Point mutations in a nanobody modelled against a RimI-like acetylase

The target was a ribosomal protein S18 acetylase RimI-like enzyme from Sphingobacterium, possibly one domain of it: MDYITIERIGLSRQDEVIAYVLKARKELFPGLDHDRLPVDLSAFQATYIEDKQGAFLVGRNTRGDIVAAIGMLRYDGRFPFLKFRQDDAVEIVRLYVDKRYRRQGLGLKLFHALQDIARHQGVKTFYLHTHPFLSGALAFWTICGFRELVTKIHGDFETIHMLNSDLDVQVLH

The starting binder was a nanobody (VHH) of 114 residues: DVQLQESGGGLVQAGGSLRLSCAASGSIPFRGNSGWWRQAPGKEREFVARIDYDSETELADSVKGRFTISIDSAENTLALQMNRLKPEDTAVYYCFAKRSKTYWGQGTQVTVSS

Predicted structure:
Amino acid sequence: MDYITIERIGLSRQDEVIAYVLKARKELFPGLDHDRLPVDLSAFQATYIEDKQGAFLVGRNTRGDIVAAIGMLRYDGRFPFLKFRQDDAVEIVRLYVDKRYRRQGLGLKLFHALQDIARHQGVKTFYLHTHPFLSGALAFWTICGFRELVTKIHGDFETIHMLNSDLDVQVLH
Amino acid sequence: DVQLQESGGGLVQAGGSLRLSCAASGSIPFRGNSGWWRQAPGKEREFVARIDYDSETELADSVKGRFTISIDSAENTLALQMNRLKPEDTAVYYCFAKRSKTYWGQGTQVTVSS
Repeated sequence: MDYITIERIGLSRQDEVIAYVLKARKELFPGLDHDRLPVDLSAFQATYIEDKQGAFLVGRNTRGDIVAAIGMLRYDGRFPFLKFRQDDAVEIVRLYVDKRYRRQGLGLKLFHALQDIARHQGVKTFYLHTHPFLSGALAFWTICGFRELVTKIHGDFETIHMLNSDLDVQVLH
Repeated sequence: DVQLQESGGGLVQAGGSLRLSCAASGSIPFRGNSGWWRQAPGKEREFVARIDYDSETELADSVKGRFTISIDSAENTLALQMNRLKPEDTAVYYCFAKRSKTYWGQGTQVTVSS
């Protein structure tokens, strides 16, 4: 098994990372529009580098190949039925681990590294959504400390909305 | 503070097309949860269309198949292409962009004559 280095992405590495994420997106979501660049990727610098609540991490093998990715961006509140504090909330996005590197703890290592960055910036709330068709995702995010808020159908997709927030504990008292 | 500015409104005959544009001052990028609402005289403000960071769109049922929403990241503009317009599409159209708070435009009038 190759040793994997975790790297936070800056300005000089954007194109390589965008290409990797697009390849992963096509694999995970073949039914989406792949002829148009997603907005977060076309505005990668503003989204993941310049915004204090943004970050993008990759895992590289010893040959320098990207073999895993995870990002976070400012949650934009697009799901109004979700009830949580949105100030300083981030959304976890773009998690992908190459098949040959799965189930070896790399996804968890990436998430913990991302979480450390977020908490140093004062982030207390992490939001994500996932789908039952993404095998193992629900269990993985539960291990990461996320809880299910609600499951809704959005278009053709059953979507599981999940939250990991320190603020839930504070509200109880 | 930043301002959103709509353009492209006007008078058009039923069956016609218009393209609304929204530009942001102050370097606010359109990155997610950006879109359009409209308000017809004497009615409540109504959702029209939204686009997220992954270019997924949501359109109100009344405009599906006729309207298309897009972001041009290079020009940092949000667009609403409106085809096969009907008199009931007559309204003031407001763009929005959500980040830590929601920014709204001043509105642009669309009038569809029979």

Residues are numbered sequentially along each chain, not by an antibody scheme. No experimental measurements were used, and all structures and binding effects are computational predictions.

The site on the target combined helical residues (R25, V39, D40, S42, A46, T47), strand residues (L73, R74, V93) and loop residues, including D51, R94 and the stretch from D76 to R78. In the starting model, the binder's CDR1 lay against target A46, T47, D76 and R78. In CDR2, Y53 formed main-chain hydrogen bonds with target V39 and D40, while D52 and D54 paired with target arginines. K98 of CDR3 rested on target D76 and G77. Each trial altered the best design so far, called the parent.

In trial 1, R31V seemed to help predicted binding. The binder's R31, in CDR1, had lain against target A46 and T47, donated a hydrogen bond to the A46 backbone and formed a salt bridge with target D51, but it also sat near the positive charge of target R74. Valine gave up these polar interactions and only grazed target V39, A43, A46 and T47, while binder D52 stopped packing against target R78. Relief of charge repulsion, together with a compact side chain on a largely nonpolar surface, may have outweighed the losses. The variant became the parent.

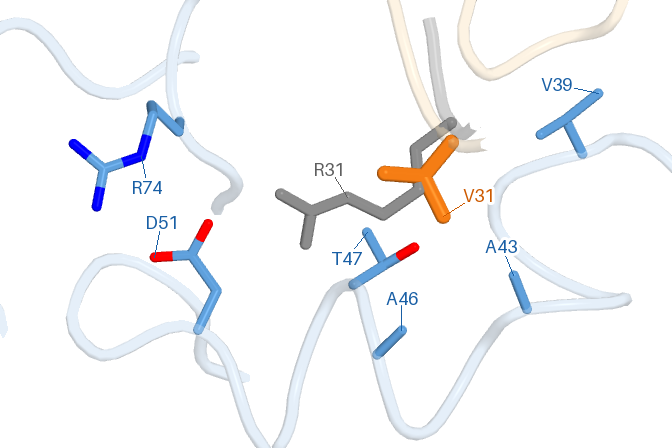
R31V beside target V39, A43, A46, T47, D51 and R74, with the old side chain in gray, the new one in orange and target residues in blue. The close-ups each come from a single predicted structure, whose polar contacts are dashed; the text goes by what most predictions agree on, which may be fewer bonds.

Trial 2 computed F30T+K98R against this parent, and the outcome was negative for binding. In CDR1, F30 had brushed target V39 and A43, and threonine was similarly peripheral, near V39 and A46. In CDR3, R98 kept the lysine's contact with target D76 and added hydrogen bonds to that residue's backbone and to target Q86. However, binder P29 lost its packing against target A46, as did binder S73 against target S42. This trial alone could not apportion the effect, and the pair was dropped.

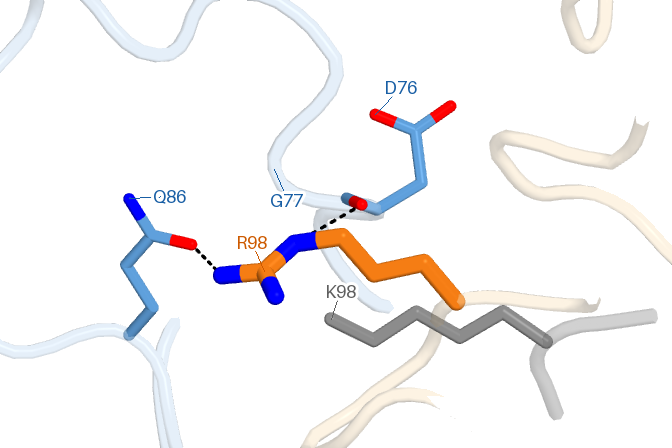
K98R with target D76, G77 and Q86.

In trial 3, N33D was expected to weaken the complex greatly. The binder's N33, in CDR1, had rested on target D76 and hydrogen bonded to it through the main chain. The variant could not be placed reliably on the target, so its new contacts were unknown. A short acidic side chain beside D76 may have been unfavorable in this parent, which was retained.

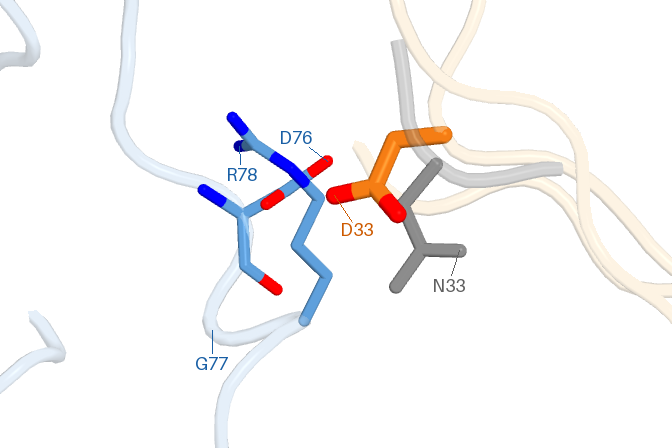
N33D laid onto the earlier design's pose, with target D76, G77 and R78.

The variant of trial 4, G32N+R99E, was predicted to be strongly affinity-lowering. The binder's G32 in CDR1 had made only slight contact with target V39 and D76, as had R99 in CDR3 with target A46 and R74. No dependable binding mode emerged. Replacing glycine can restrict a loop, and reversing a charge changes its electrostatics, but the two effects were not separated. Neither mutation was kept.

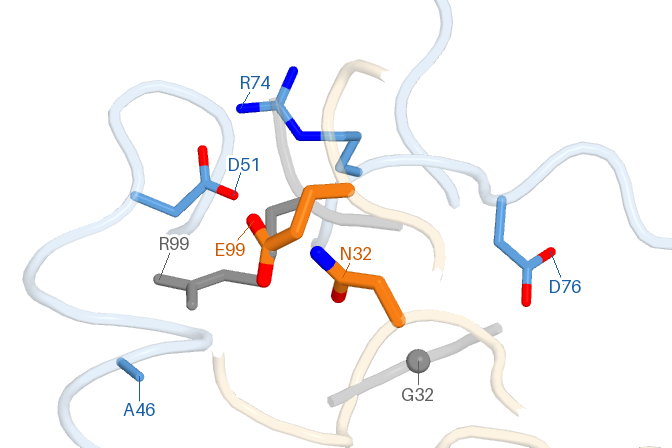
G32N+R99E with target A46, D51, R74 and D76.

In trial 5, the binder with I28F was modelled as a much weaker hit than the parent and was discarded. I28, in CDR1, had no consistent contact with the target, yet the variant lacked a well-defined placement. The contacts did not explain this, although the larger ring may have disturbed the shape of the loop.

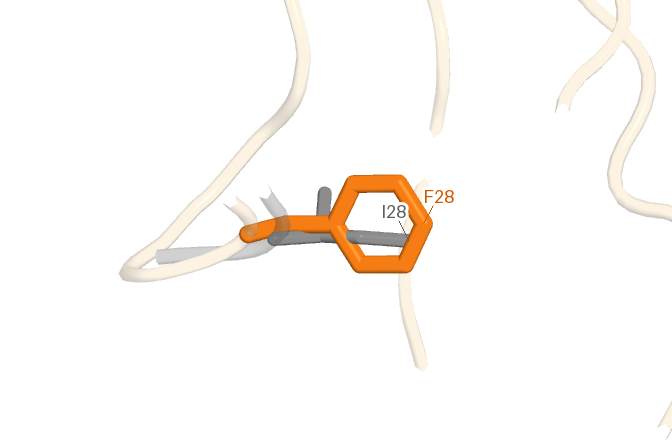
I28F laid onto the earlier design's pose, with no target residue close enough to be drawn.

In trial 6, K98R alone did not appreciably alter predicted binding. Arginine lay against target D76 as lysine had, preserving a positive charge beside the acid, and binder D52 regained its packing against target R78. The mutation was not adopted. Its neutrality suggested that the loss in trial 2 came from F30T, alone or through the pairing.

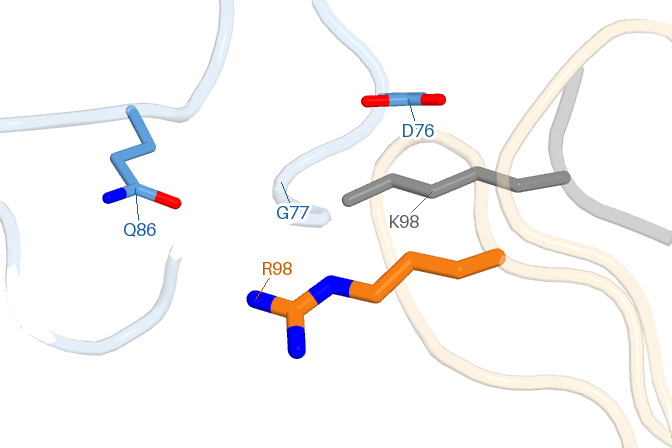
K98R with target D76, G77 and Q86.

In trial 7, V31A seemed to hurt predicted binding. Whereas valine had lightly touched target V39, A43, A46 and T47, alanine reached only V39 and T47. The benefit in trial 1 therefore probably involved more than removing a charge, with the branched side chain covering helical surface that a methyl group could not. V31 stayed.

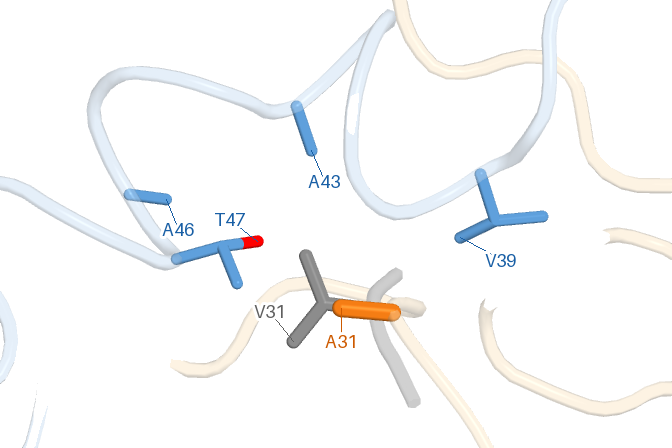
V31A with target V39, A43, A46 and T47.

Trial 8 computed R99Y against the parent, with an outcome strongly negative for binding. The arginine's contacts with target A46 and R74 had been marginal, but the tyrosine variant gave no credible complex and was rejected. Those contacts offered little explanation. As in trial 4, the binder had lost a positive charge here, which hinted at an electrostatic or loop-shaping role.

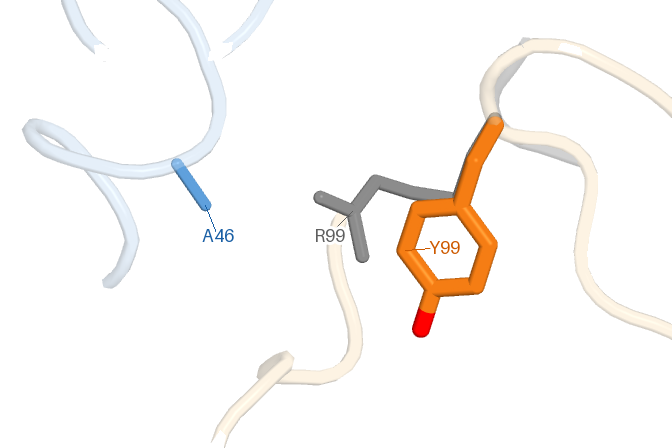
R99Y laid onto the earlier design's pose, with target A46.

In trial 9, D54Y was expected to weaken the complex severely. The binder's D54, in CDR2, had formed salt bridges with target R25 and R94 despite lying near the acidic target D40. With tyrosine, the model found no trustworthy arrangement. A bulky neutral ring could not supply the countercharge for those arginines, which probably mattered more than any repulsion from D40. D54 was retained.

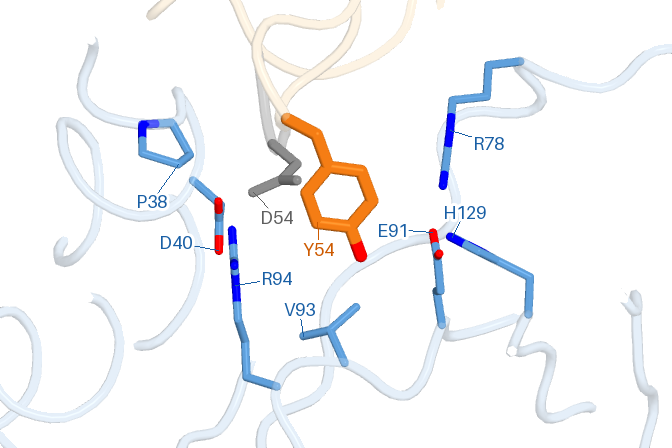
D54Y with target P38, D40, R78, E91, V93, R94 and H129.

The variant of trial 10, N33D+K98R, was predicted to be affinity-enhancing. Binder D33 kept the main-chain hydrogen bond to target D76, but its packing moved from D76 to R78, and binder R98 lay against both of these target residues. Elsewhere, binder V31 settled onto target T47, binder S73 onto target A43, and binder S55 gained a hydrogen bond to the backbone of target L37. The salt bridge between binder D52 and target R78 was lost.

Separately, N33D had been very damaging and K98R neutral, so the gain belonged to the combination. The acid and the arginine may together have complemented target R78 and D76, although the contacts did not show why lysine could not serve equally. The double mutant became the parent.

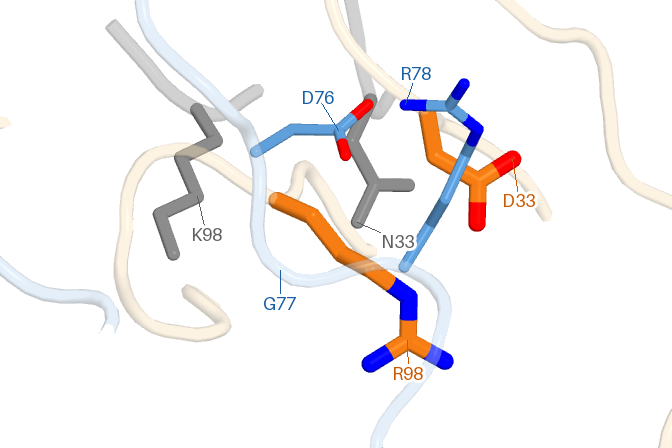
N33D+K98R with target D76, G77 and R78.

In trial 11, the binder with D33E was modelled as a stronger hit than the parent. Glutamate made the same contacts as aspartate, a main-chain hydrogen bond to target D76 and packing against target R78, so these did not account for the gain. Its extra methylene may have let the charge sit more comfortably near R78 and away from D76. E33 was carried forward.

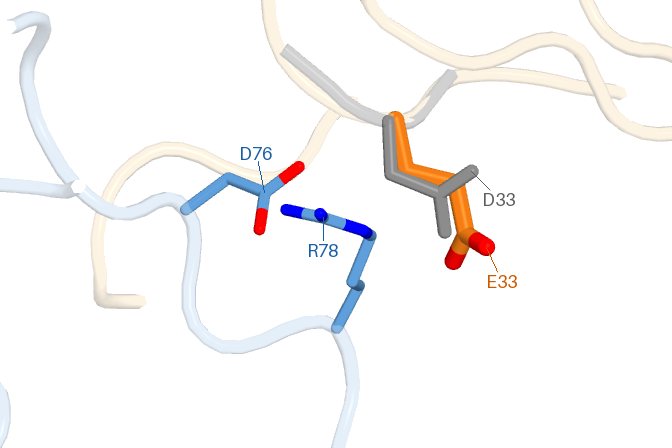
D33E with target D76 and R78.

In trial 12, E33R sharply reduced predicted binding. The main-chain bond to target D76 and the packing against target R78 survived, but the latter now brought like charges together. Although binder R98 gained a hydrogen bond to the D76 backbone, CDR2 loosened: S55 lost its packing against target R36 and P38, and E56 its salt bridge with target R25. Repulsion from R78 plausibly shifted the binder, and the parent stood.

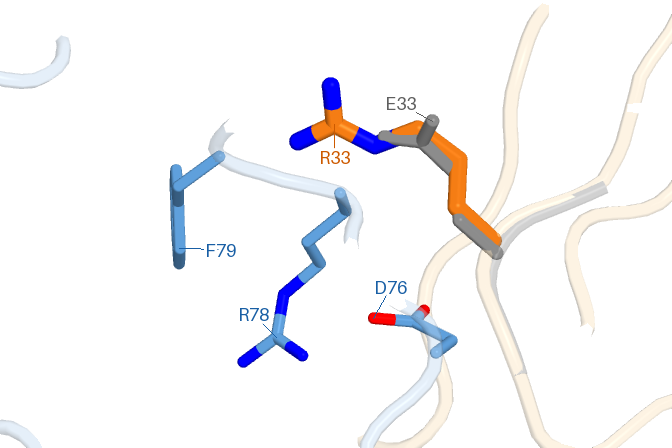
E33R with target D76, R78 and F79.

In trial 13, E33D+D52E seemed to hurt predicted binding badly. Binder E33 had contacted target D76 and R78, whereas D52, in CDR2, only skimmed target V39. The variant could not be positioned with any certainty and was set aside. Because E33D alone would simply have restored the well-placed design of trial 10, D52E was the likely cause of the lost placement, perhaps because a longer side chain distorted the loop just before Y53.

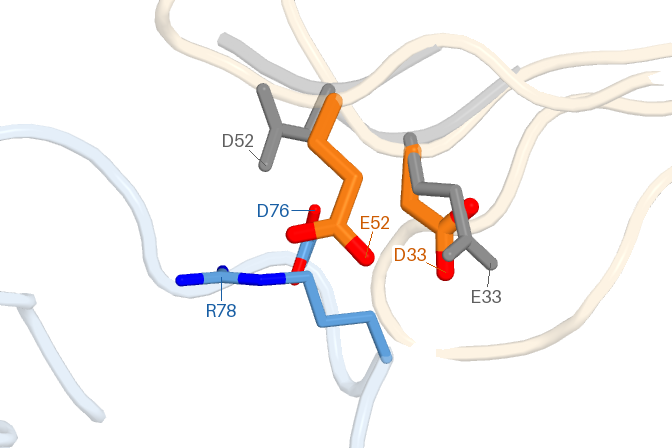
E33D+D52E laid onto the earlier design's pose, with target D76 and R78.

Trial 14 computed I51V against the parent, and the outcome was essentially flat for binding. The binder's I51, in CDR2, had lain against target V39, and the shorter valine made no persistent contact with the target. This hydrophobic contact thus appeared dispensable, though with nothing gained the parent kept I51.

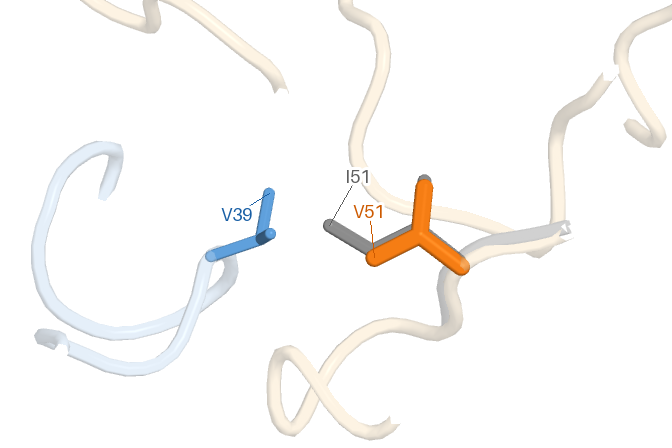
I51V with target V39.

In trial 15, S100F was expected to leave the complex about as stable as before. This CDR3 position kept its backbone-to-backbone hydrogen bond with target D76, which does not require a particular side chain. The new ring reached target Q86 and D87, but these polar residues presumably offered little reward for a hydrophobic group. The mutation was not kept.

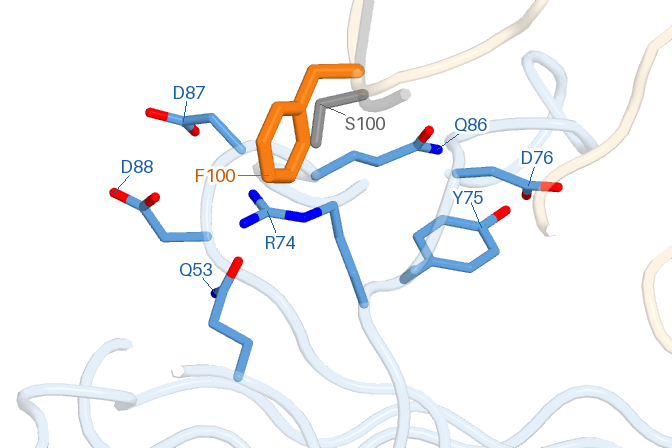
S100F with target Q53, R74, Y75, D76, Q86, D87 and D88.

The variant of trial 16, S55T+R99K, was predicted to be strongly affinity-lowering. In CDR2, S55 had nestled against target R36 and P38 and hydrogen bonded to the backbone of L37 and V39. In CDR3, R99 by now formed a salt bridge with target D51 while resting against the like-charged target R74. Conservative as both mutations were, no reliable complex was obtained. The added methyl may have crowded the target backbone, or lysine may have substituted poorly for the guanidinium group. Neither was tested alone, and both were dropped.

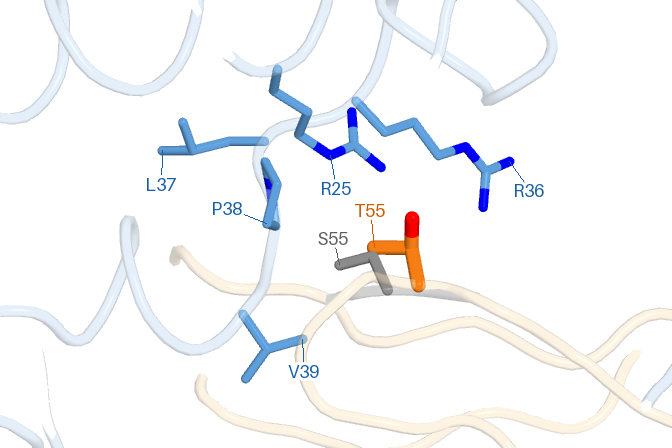
S55T with target R25, R36, L37, P38 and V39.

In trial 17, the binder with R98Y was modelled as a far weaker hit than the parent. R98 had lain across target D76 and R78, and the tyrosine variant had no convincing placement. Tyrosine removed the positive charge that both lysine and arginine had offered to D76, and it may also have left binder E33 without a counterweight. R98 was retained.

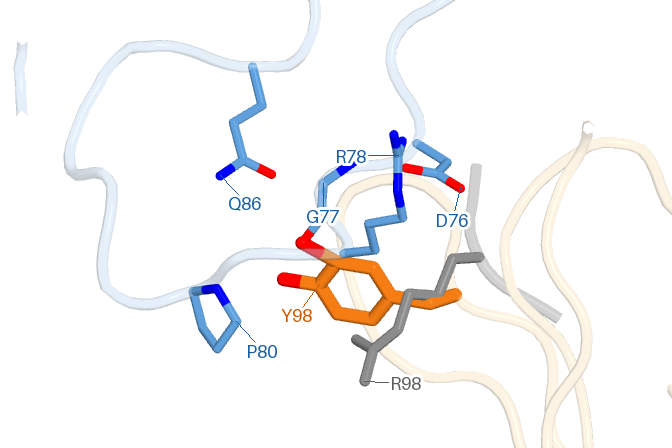
R98Y with target D76, G77, R78, P80 and Q86.

The best design was therefore that of trial 11, carrying R31V+N33E+K98R relative to the start. It was predicted to bind far better than the starting nanobody, with a confidently modelled interface. Its sequence was: DVQLQESGGGLVQAGGSLRLSCAASGSIPFVGESGWWRQAPGKEREFVARIDYDSETELADSVKGRFTISIDSAENTLALQMNRLKPEDTAVYYCFARRSKTYWGQGTQVTVSS

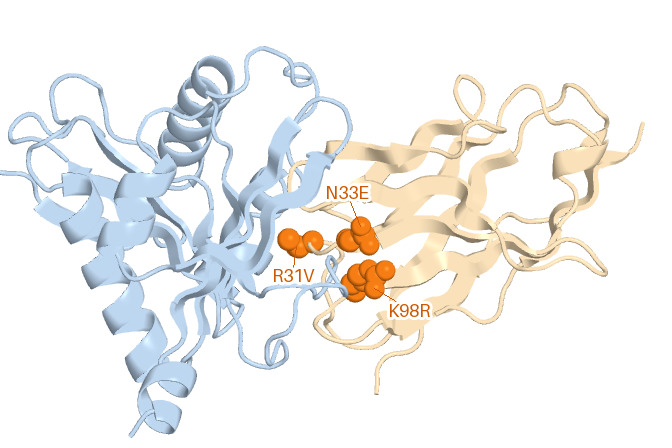
The whole final complex, with the target in pale blue, the binder in pale orange and the side chains that differ from the start as orange spheres.

Taken together, the predictions favored a binder that gripped two regions of this target. In the first, CDR2 engaged the segment from target R36 to D40 and the nearby arginines. Binder D54 paired with target R25 and R94, E56 with R25, and the small S55 hydrogen bonded to the target backbone. Binder Y53, though never varied, bonded to the same segment and lay against target D40, L73, R78 and V93. In the second region, target D76 and R78 were best met by an acid at binder position 33, preferably glutamate, provided that arginine occupied position 98. Between these regions, valine at binder position 31, against target D40 and T47, was favored over both arginine and alanine, and every variant lacking R99, the partner of target D51, fared much worse.

The predictions disfavored a positive charge at binder position 33, aspartate there without R98, and aromatic replacements at 28, 54, 98 or 99. They also argued for leaving F30, G32, D52 and S55 alone, although these were changed only in pairs. Binder positions 51 and 100 tolerated the mutations tried, but neither losing nor adding a peripheral contact there appreciably changed predicted binding.